A lysine stood out from a helix of the target, a bacterial RelE/ParE family toxin of a type II toxin-antitoxin system, and both chains of the starting antibody Fv closed around it. All structures and binding changes here were computed by a predictive model, not measured.

The target sequence: MKKKAIYYEDRRNRRPVEKFINGFELKIKAKVLARIEFLEGRWQELRRPYVDALQEGLYELRVIFSGNQIRVIYAYMFSDYIVLLHGIIKKTREVPQEDMLKAKNRMNDFQMRFREGRIKLPKIE

The starting Fv: VH: EVQLVESGGGLVQPGGSLRLSCAASGYTFTDYLMNWVRQAPGKGLEWVGWINTDNGDTTYAADFKRRFTFSLDTSKSTAYLQMNSLRAEDTAVYYCAKNGGTSRYLGGAFDVWGQGTLVTVSS VL: DIQLTQSPSSLSASVGDRVTITCSASQDVDVDFNWYQQKPGKAPKVLIYFASFLQSGVPSRFSGSGSGTDFTLTISSLQPEDFATYYCQQYYSFRWTFGQGTKVEIK

Structure prediction before any mutation:
Amino acid sequence: MKKKAIYYEDRRNRRPVEKFINGFELKIKAKVLARIEFLEGRWQELRRPYVDALQEGLYELRVIFSGNQIRVIYAYMFSDYIVLLHGIIKKTREVPQEDMLKAKNRMNDFQMRFREGRIKLPKIE
Amino acid sequence: EVQLVESGGGLVQPGGSLRLSCAASGYTFTDYLMNWVRQAPGKGLEWVGWINTDNGDTTYAADFKRRFTFSLDTSKSTAYLQMNSLRAEDTAVYYCAKNGGTSRYLGGAFDVWGQGTLVTVSS
Amino acid sequence: DIQLTQSPSSLSASVGDRVTITCSASQDVDVDFNWYQQKPGKAPKVLIYFASFLQSGVPSRFSGSGSGTDFTLTISSLQPEDFATYYCQQYYSFRWTFGQGTKVEIK
Repeated sequence: MKKKAIYYEDRRNRRPVEKFINGFELKIKAKVLARIEFLEGRWQELRRPYVDALQEGLYELRVIFSGNQIRVIYAYMFSDYIVLLHGIIKKTREVPQEDMLKAKNRMNDFQMRFREGRIKLPKIE
Repeated sequence: EVQLVESGGGLVQPGGSLRLSCAASGYTFTDYLMNWVRQAPGKGLEWVGWINTDNGDTTYAADFKRRFTFSLDTSKSTAYLQMNSLRAEDTAVYYCAKNGGTSRYLGGAFDVWGQGTLVTVSS
Repeated sequence: DIQLTQSPSSLSASVGDRVTITCSASQDVDVDFNWYQQKPGKAPKVLIYFASFLQSGVPSRFSGSGSGTDFTLTISSLQPEDFATYYCQQYYSFRWTFGQGTKVEIK
């Protein structure tokens, strides 16, 4: 049972997670994209250290490079989708509260706009 | 079917040079990194380096950086390993291996290997 | 470069035995880690990728575990076709390395 990863888009059609990932050099960007693709195919099997549950329906995808702790916060939404909400390079053991709030607000915004019929979801085949 | 075939191995004297070829078929050559791996008789695997078949970027293991050079002929879906200043310890079977998976840059595992070509360096 | 040290270097086992091979990395490699099997005269083949995921077509008696610096390959019930040499590999850095190998022999 595969899910499709999609980027959260704000009301100006900006994609914060896409911008975050594109800010990495090409080799590191490729690692992060491969882990997202792996998440799409294996979401039911993945646990620590690949992913971890946060709170209130939020999850983190975990990638390490050169000692940096990359996190992509995501949620399962719209039945068959994984929505990528927020990216950080984590400096502490826990995701900071301000980053948690940002991810939660984006999740609620995207859910609301979907209910209003304003989000077109790509087909899953 | 995806296939890699190495060629160009043989007997060479110390200090000599040799060029190996790796002919690829059955997949889009420029979508995946190409690796060279060697194995001395009775010994383990040793990564020599990789070449990005799309843009020609290379990375070599430290011991090979000055003596070995990778190149490509994308029109023939072929990677080359130029070996110079060969030493007895370079005697090995040389494999090419493609990265697998779905990431065109870093696929993780080497999913298809050639059968190898033997290079013997002796006086 | 990141050093990978396998243990043991060789072992003897009987068909049906549970076999465990370990690999230690000189620094944290996350889950960017593979296991290969090689039989004499043949090219290696991948068994495990991303530390714990079986490659397609690999029997379920093989399993991988670990993250960071310590990794384990387990064969739950050794079969005659499993007598081979096993290598670990990291791809965390862009200068990839292999462990020295572990030869599994019939007792």

Binder residues carry HC or LC for heavy or light chain, and unprefixed residues belong to the target. Numbering is sequential along each chain.

That lysine was K31. With R35 it formed a positive patch facing LC D30 and LC D32. Nearby, F38, L46 and Y50 offered a greasier surface to the aromatic rings of LC CDR2, while HC CDR3 lay along the helix.

The first variant made the replacement LC F53->D in CDR2. Edited this way, the binder was predicted to bind much less strongly. The phenylalanine had rested against F38, L46 and Y50, and with aspartate there was no reliable docking arrangement. A short, charged side chain was probably a poor substitute for a ring covering nonpolar surface. The starting design remained the incumbent, the best so far and the base for the next variant.

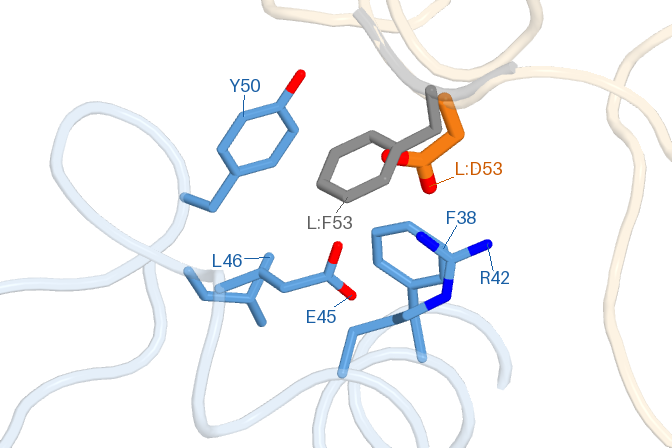
LC F53->D laid onto the earlier pose, with the old side chain gray, the new one orange, and target residues F38, R42, E45, L46 and Y50 blue. In every panel, a dashed line is a polar contact in that particular model; the text goes by what most predictions agree on, which may be fewer bonds.

In comparison to the incumbent, the binder carrying LC D32->N in CDR1 showed a large loss of predicted affinity. The aspartate had formed salt bridges with K31 and R35, and the variant could not be placed with confidence. Asparagine has nearly the same shape but is neutral, which pointed to the missing charge as the cause.

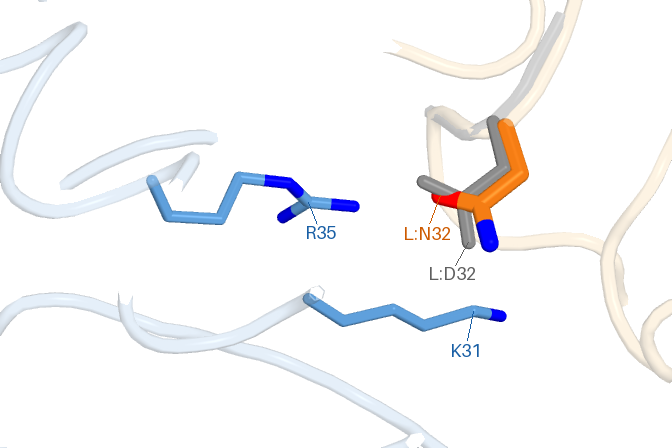
LC D32->N laid onto the earlier pose, beside target K31 and R35.

LC S52->V, in CDR2, was computed to be strongly unfavorable. The serine had made a hydrogen bond to Y50, and no convincing complex emerged with valine. Valine has no hydroxyl and adds a branch close to the backbone, so either the lost bond or crowding could have been responsible.

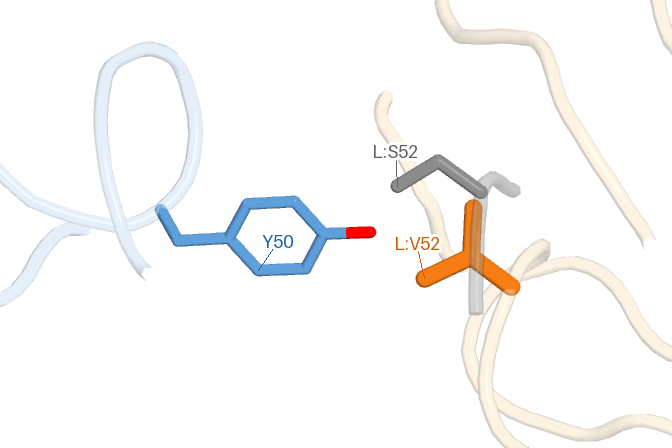
LC S52->V with target Y50.

HC Y105->P, in CDR3, appeared detrimental to modelled binding. The tyrosine had leaned on A30, while the variant's position on the target was uncertain. Proline removes the broad ring and restricts the backbone, so it may have disturbed the loop's shape as well as its packing. The starting design stayed in place.

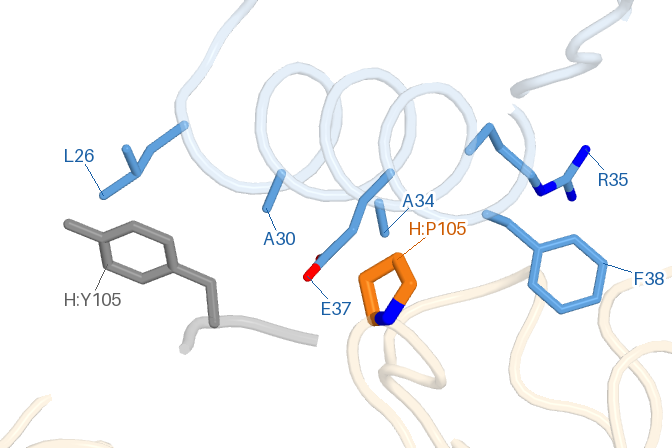
HC Y105->P laid onto the earlier pose, near target A30, A34, E37 and their neighbors.

With HC T53->P in CDR2 and LC Y92->D in CDR3 made together, the binder was expected to bind more strongly. Neither threonine nor proline at HC 53 held a lasting contact with the target. LC Y92 had packed against F65 and hydrogen-bonded to the backbone of S66, whereas the aspartate only grazed K31. Around that lysine, LC D30 gained a salt bridge and LC F94 lost its packing.

More negative charge beside the positive patch was a plausible benefit, but the proline could have acted indirectly, and neither replacement was tried alone. Both were carried forward in the new incumbent.

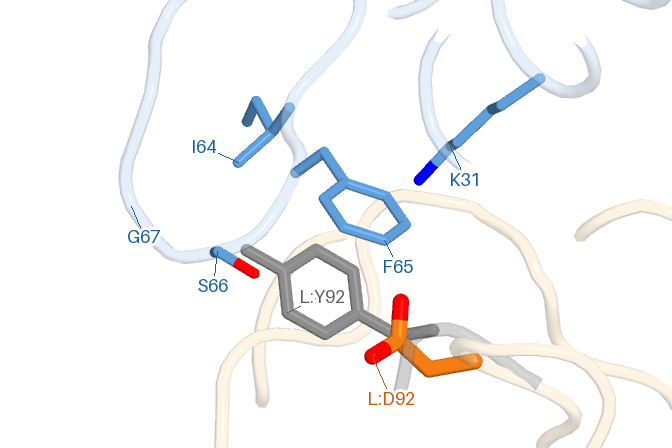
LC Y92->D with target K31, I64, F65, S66 and G67.

Against this incumbent, the variant carrying LC D32->Q showed a steep drop in predicted affinity and was set aside. The salt bridges to K31 and R35 gave way to simple packing against K31 and A34, and the Fv docked differently. Like asparagine, glutamine is a neutral amide, strengthening the case that polarity alone was insufficient here.

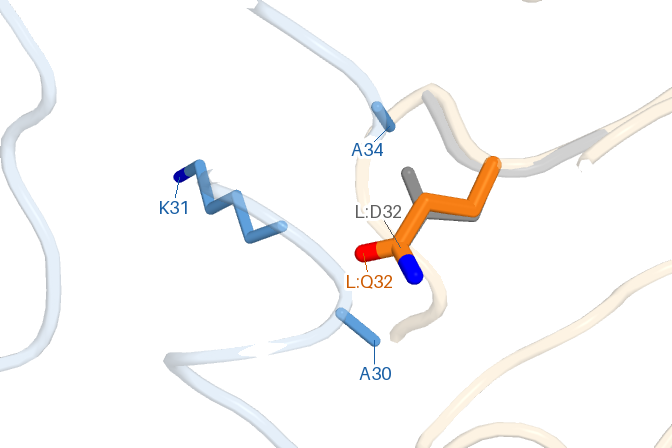
LC D32->Q with target A30, K31 and A34, the old binder laid onto the new pose.

For LC F53->V, the prediction was highly unfavorable. In the incumbent, the ring lay against F38, R42, E45, L46 and Y50; with valine, the model found no dependable fit. Valine is hydrophobic but much smaller. Taken with the aspartate result, this suggested that the position needed the reach and flat face of a ring, and phenylalanine stayed.

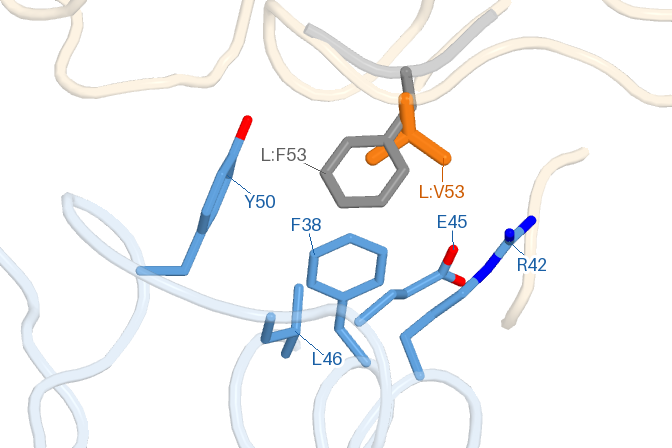
LC F53->V among target F38, R42, E45, L46 and Y50.

LC D28->F, in CDR1, appeared harmful to predicted binding. The aspartate had only brushed I64, while phenylalanine packed against it, and LC F94 picked up a contact with A30. Those added contacts did not explain the loss, and the replacement was dropped.

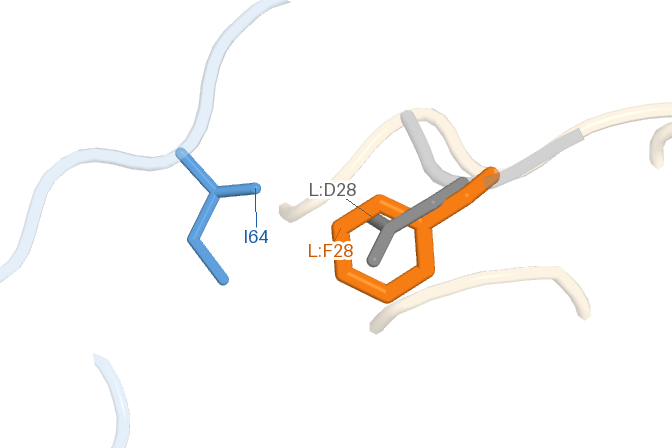
LC D28->F next to target I64.

When the binder was edited by LC D32->E, it was predicted to bind much more strongly. Glutamate kept the salt bridges to K31 and R35 and also packed along K31, while HC L106 gained contact with A30. Its extra methylene probably let the carboxylate meet the basic side chains more comfortably. Length alone was an unlikely explanation, since glutamine offered similar reach and had fared badly. This variant became the incumbent.

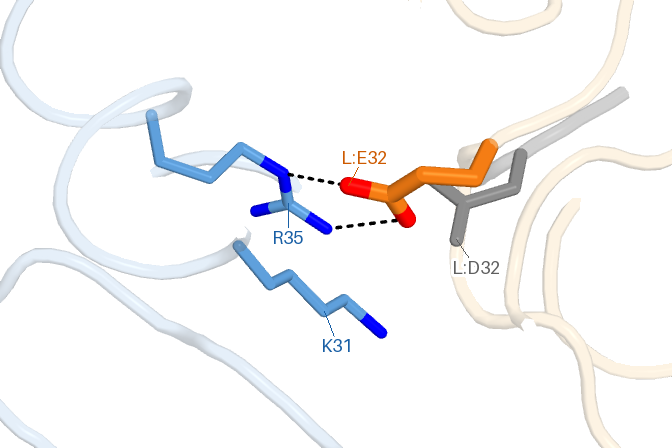
LC D32->E with target K31 and R35.

Compared with that design, the binder carrying LC V31->I in CDR1 showed a large loss of computed affinity. Valine had rested on Y50, and isoleucine kept that contact while also reaching R35. The contacts gave no clear reason for the drop, though extra bulk may have crowded an arginine already engaged by the neighboring acids. Valine was retained.

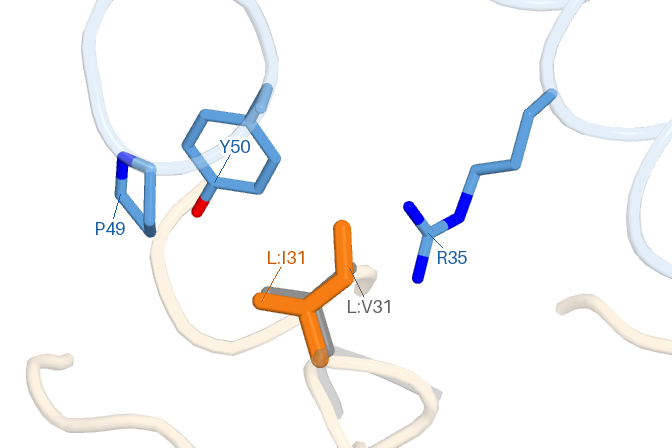
LC V31->I with target R35, P49 and Y50.

HC A109->D, in CDR3, was modelled as favorable and was carried forward. Neither alanine nor aspartate touched the target consistently, so direct contacts could not account for the gain. An effect on loop shape or overall charge was possible.

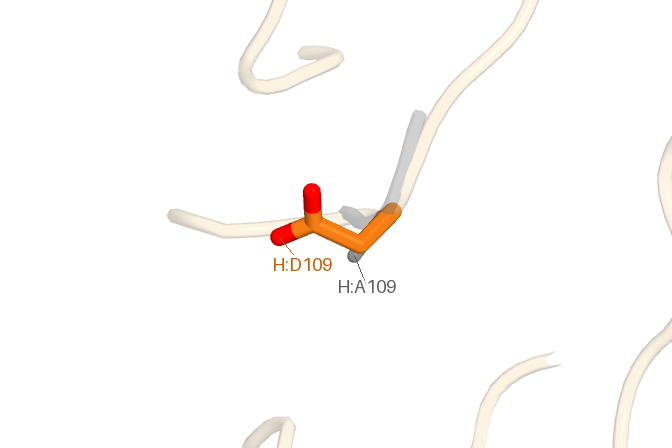
HC A109->D, with no target residue close enough to be drawn.

HC T102->K, in the same loop, appeared beneficial to predicted binding and joined the incumbent. The threonine had hydrogen-bonded to E37 in the starting design, but by this stage it had no stable partner on the target, and the lysine found none either. The contacts again left the gain unexplained. With an acid and a base each helping in this loop, a simple rule about net charge seemed unlikely.

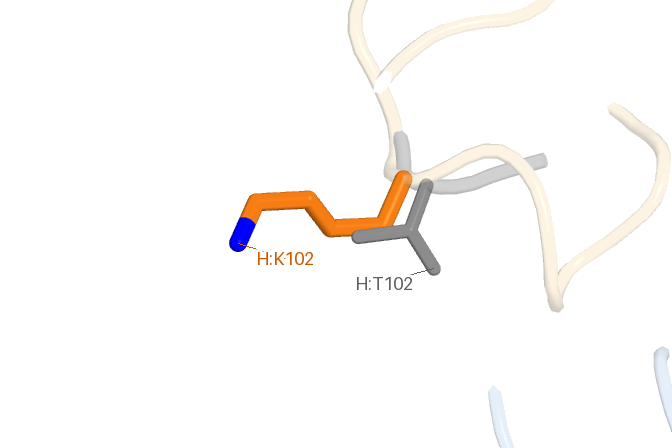
HC T102->K, with no target residue within drawing range.

Given the replacement LC D30->N in CDR1, the binder was expected to bind far less strongly. The aspartate had formed salt bridges with K31 and R35, packed against K31 and I64, and hydrogen-bonded to the I64 backbone. Asparagine kept only the I64 packing, and the Fv shifted. HC Y105 left L33, A34 and E37 for A30, HC L106 reached A34, and LC V31 met P49. The charge at LC 30 thus seemed to help hold both chains in register, and the incumbent stood.

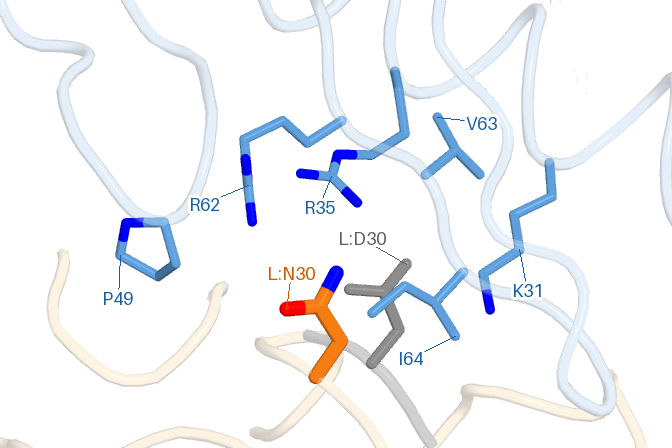
LC D30->N with target K31, R35, P49, R62, V63 and I64.

Relative to the incumbent, the variant with LC D30->G showed a large fall in modelled affinity. Glycine made only glancing contact with I64, and the salt bridges from this position vanished. LC F94 gained packing against K31 and F65, but the backbones of HC L106 and LC Y91 lost their hydrogen bonds to K27. Both replacements at LC 30 removed the carboxylate, the likeliest common cause, and aspartate was kept.

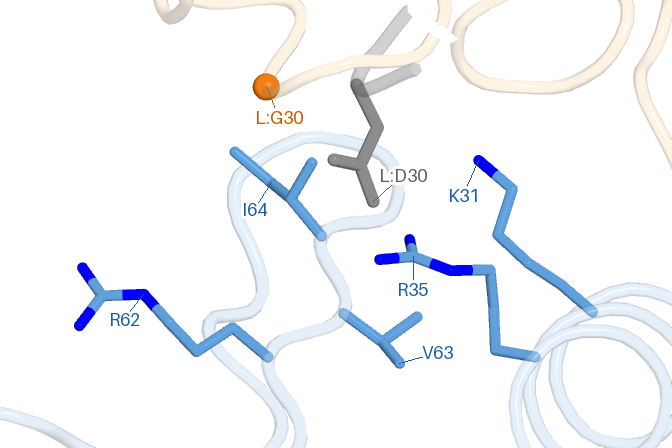
LC D30->G with target K31, R35, R62, V63 and I64.

The pairing of HC Y105->H in CDR3 with LC A51->Y in CDR2 was predicted to be very unfavorable. HC Y105 had spread over L33, A34 and E37. Histidine gave up L33 but added a hydrogen bond to E37, which also gained a salt bridge from HC R104. LC A51 had scarcely reached Y50, whereas the tyrosine pressed against P49 and Y50, and LC S67 lost its contact with P49.

The smaller HC ring may have covered the helix less well, or the larger LC ring may have crowded the target loop. The variant could not separate these possibilities, and neither replacement was kept.

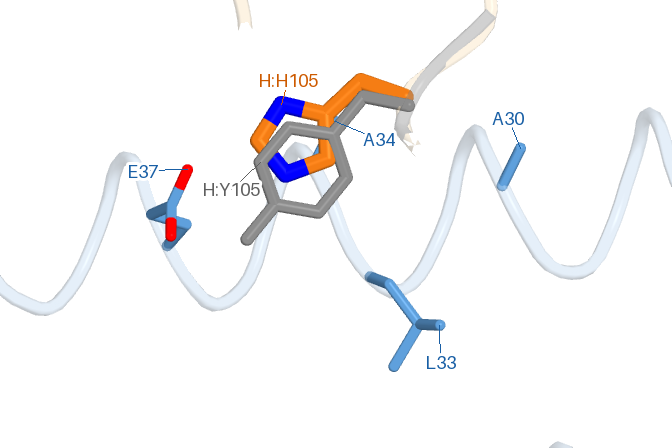
HC Y105->H with target A30, L33, A34 and E37.

LC D28->G appeared inconsequential for computed binding, leaving the incumbent unchanged. The aspartate's faint contact with I64 disappeared at no evident cost. Together with the phenylalanine variant, this suggested a peripheral position where the side chain contributed little but bulk could still interfere.

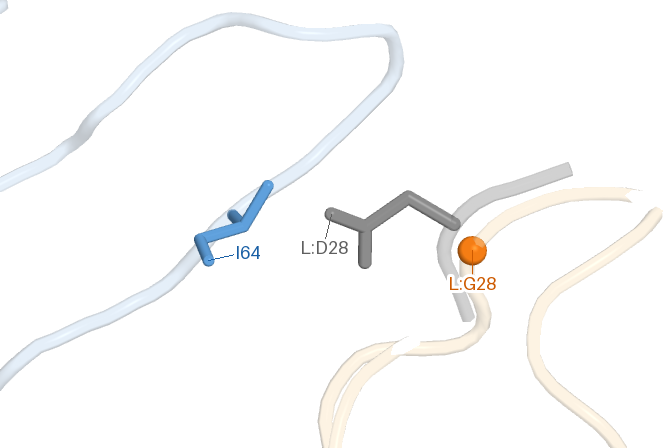
LC D28->G beside target I64.

With LC Y91->F in CDR3, the binder was predicted to bind about as strongly as before, and the incumbent was retained. Both residues hydrogen-bonded to K27 through their backbone, which probably explained why the tyrosine hydroxyl was dispensable.

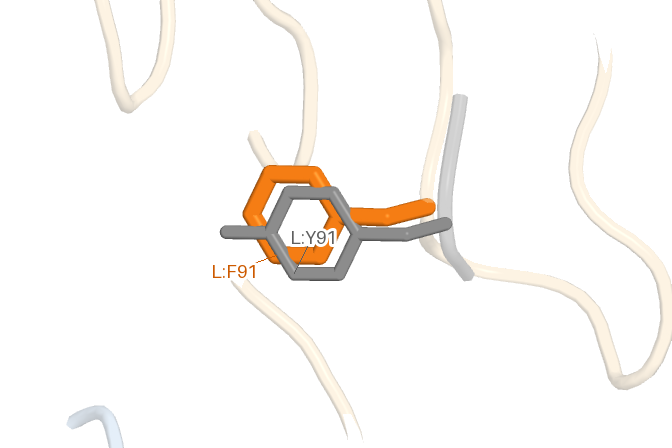
LC Y91->F, with no target residue near enough to be drawn.

The best design overall carried HC T53->P, HC T102->K, HC A109->D, LC D32->E and LC Y92->D. It was predicted to bind far better than the starting Fv, with a confidently modelled interface.

Its sequence: VH: EVQLVESGGGLVQPGGSLRLSCAASGYTFTDYLMNWVRQAPGKGLEWVGWINPDNGDTTYAADFKRRFTFSLDTSKSTAYLQMNSLRAEDTAVYYCAKNGGKSRYLGGDFDVWGQGTLVTVSS VL: DIQLTQSPSSLSASVGDRVTITCSASQDVDVEFNWYQQKPGKAPKVLIYFASFLQSGVPSRFSGSGSGTDFTLTISSLQPEDFATYYCQQYDSFRWTFGQGTKVEIK

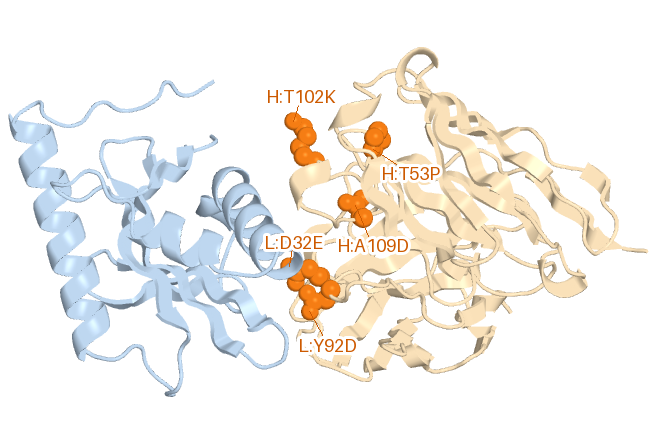
The whole final complex, with the target pale blue, the binder pale orange, and side chains that differ from the start as orange spheres.

Above all, the predictions favored acidic side chains facing K31 and R35: aspartate at LC 30, which also bonded to the I64 backbone, and glutamate at LC 32. Every neutral replacement tried at these positions was costly. LC D92 also formed a salt bridge with K31 in the final complex, although its own contribution was never isolated.

Against F38, L46 and Y50, they favored a large aromatic ring at LC 53, with a small hydrogen-bonding serine at LC 52 and a compact valine at LC 31. LC Y49 and LC F50 also covered F38 but were never varied. Along the helix, tyrosine at HC 105 was the best supported choice, with HC L106 packing beside it, while K27 was held by the binder's backbone.

The changes to avoid, by these predictions, were neutralizing the central acids, shrinking the LC 53 ring, and adding hydrophobic bulk at LC 28, LC 31 or LC 52. Extra contacts did not guarantee stronger modelled binding, and HC K102 and HC D109 were favored without any steady contact at all.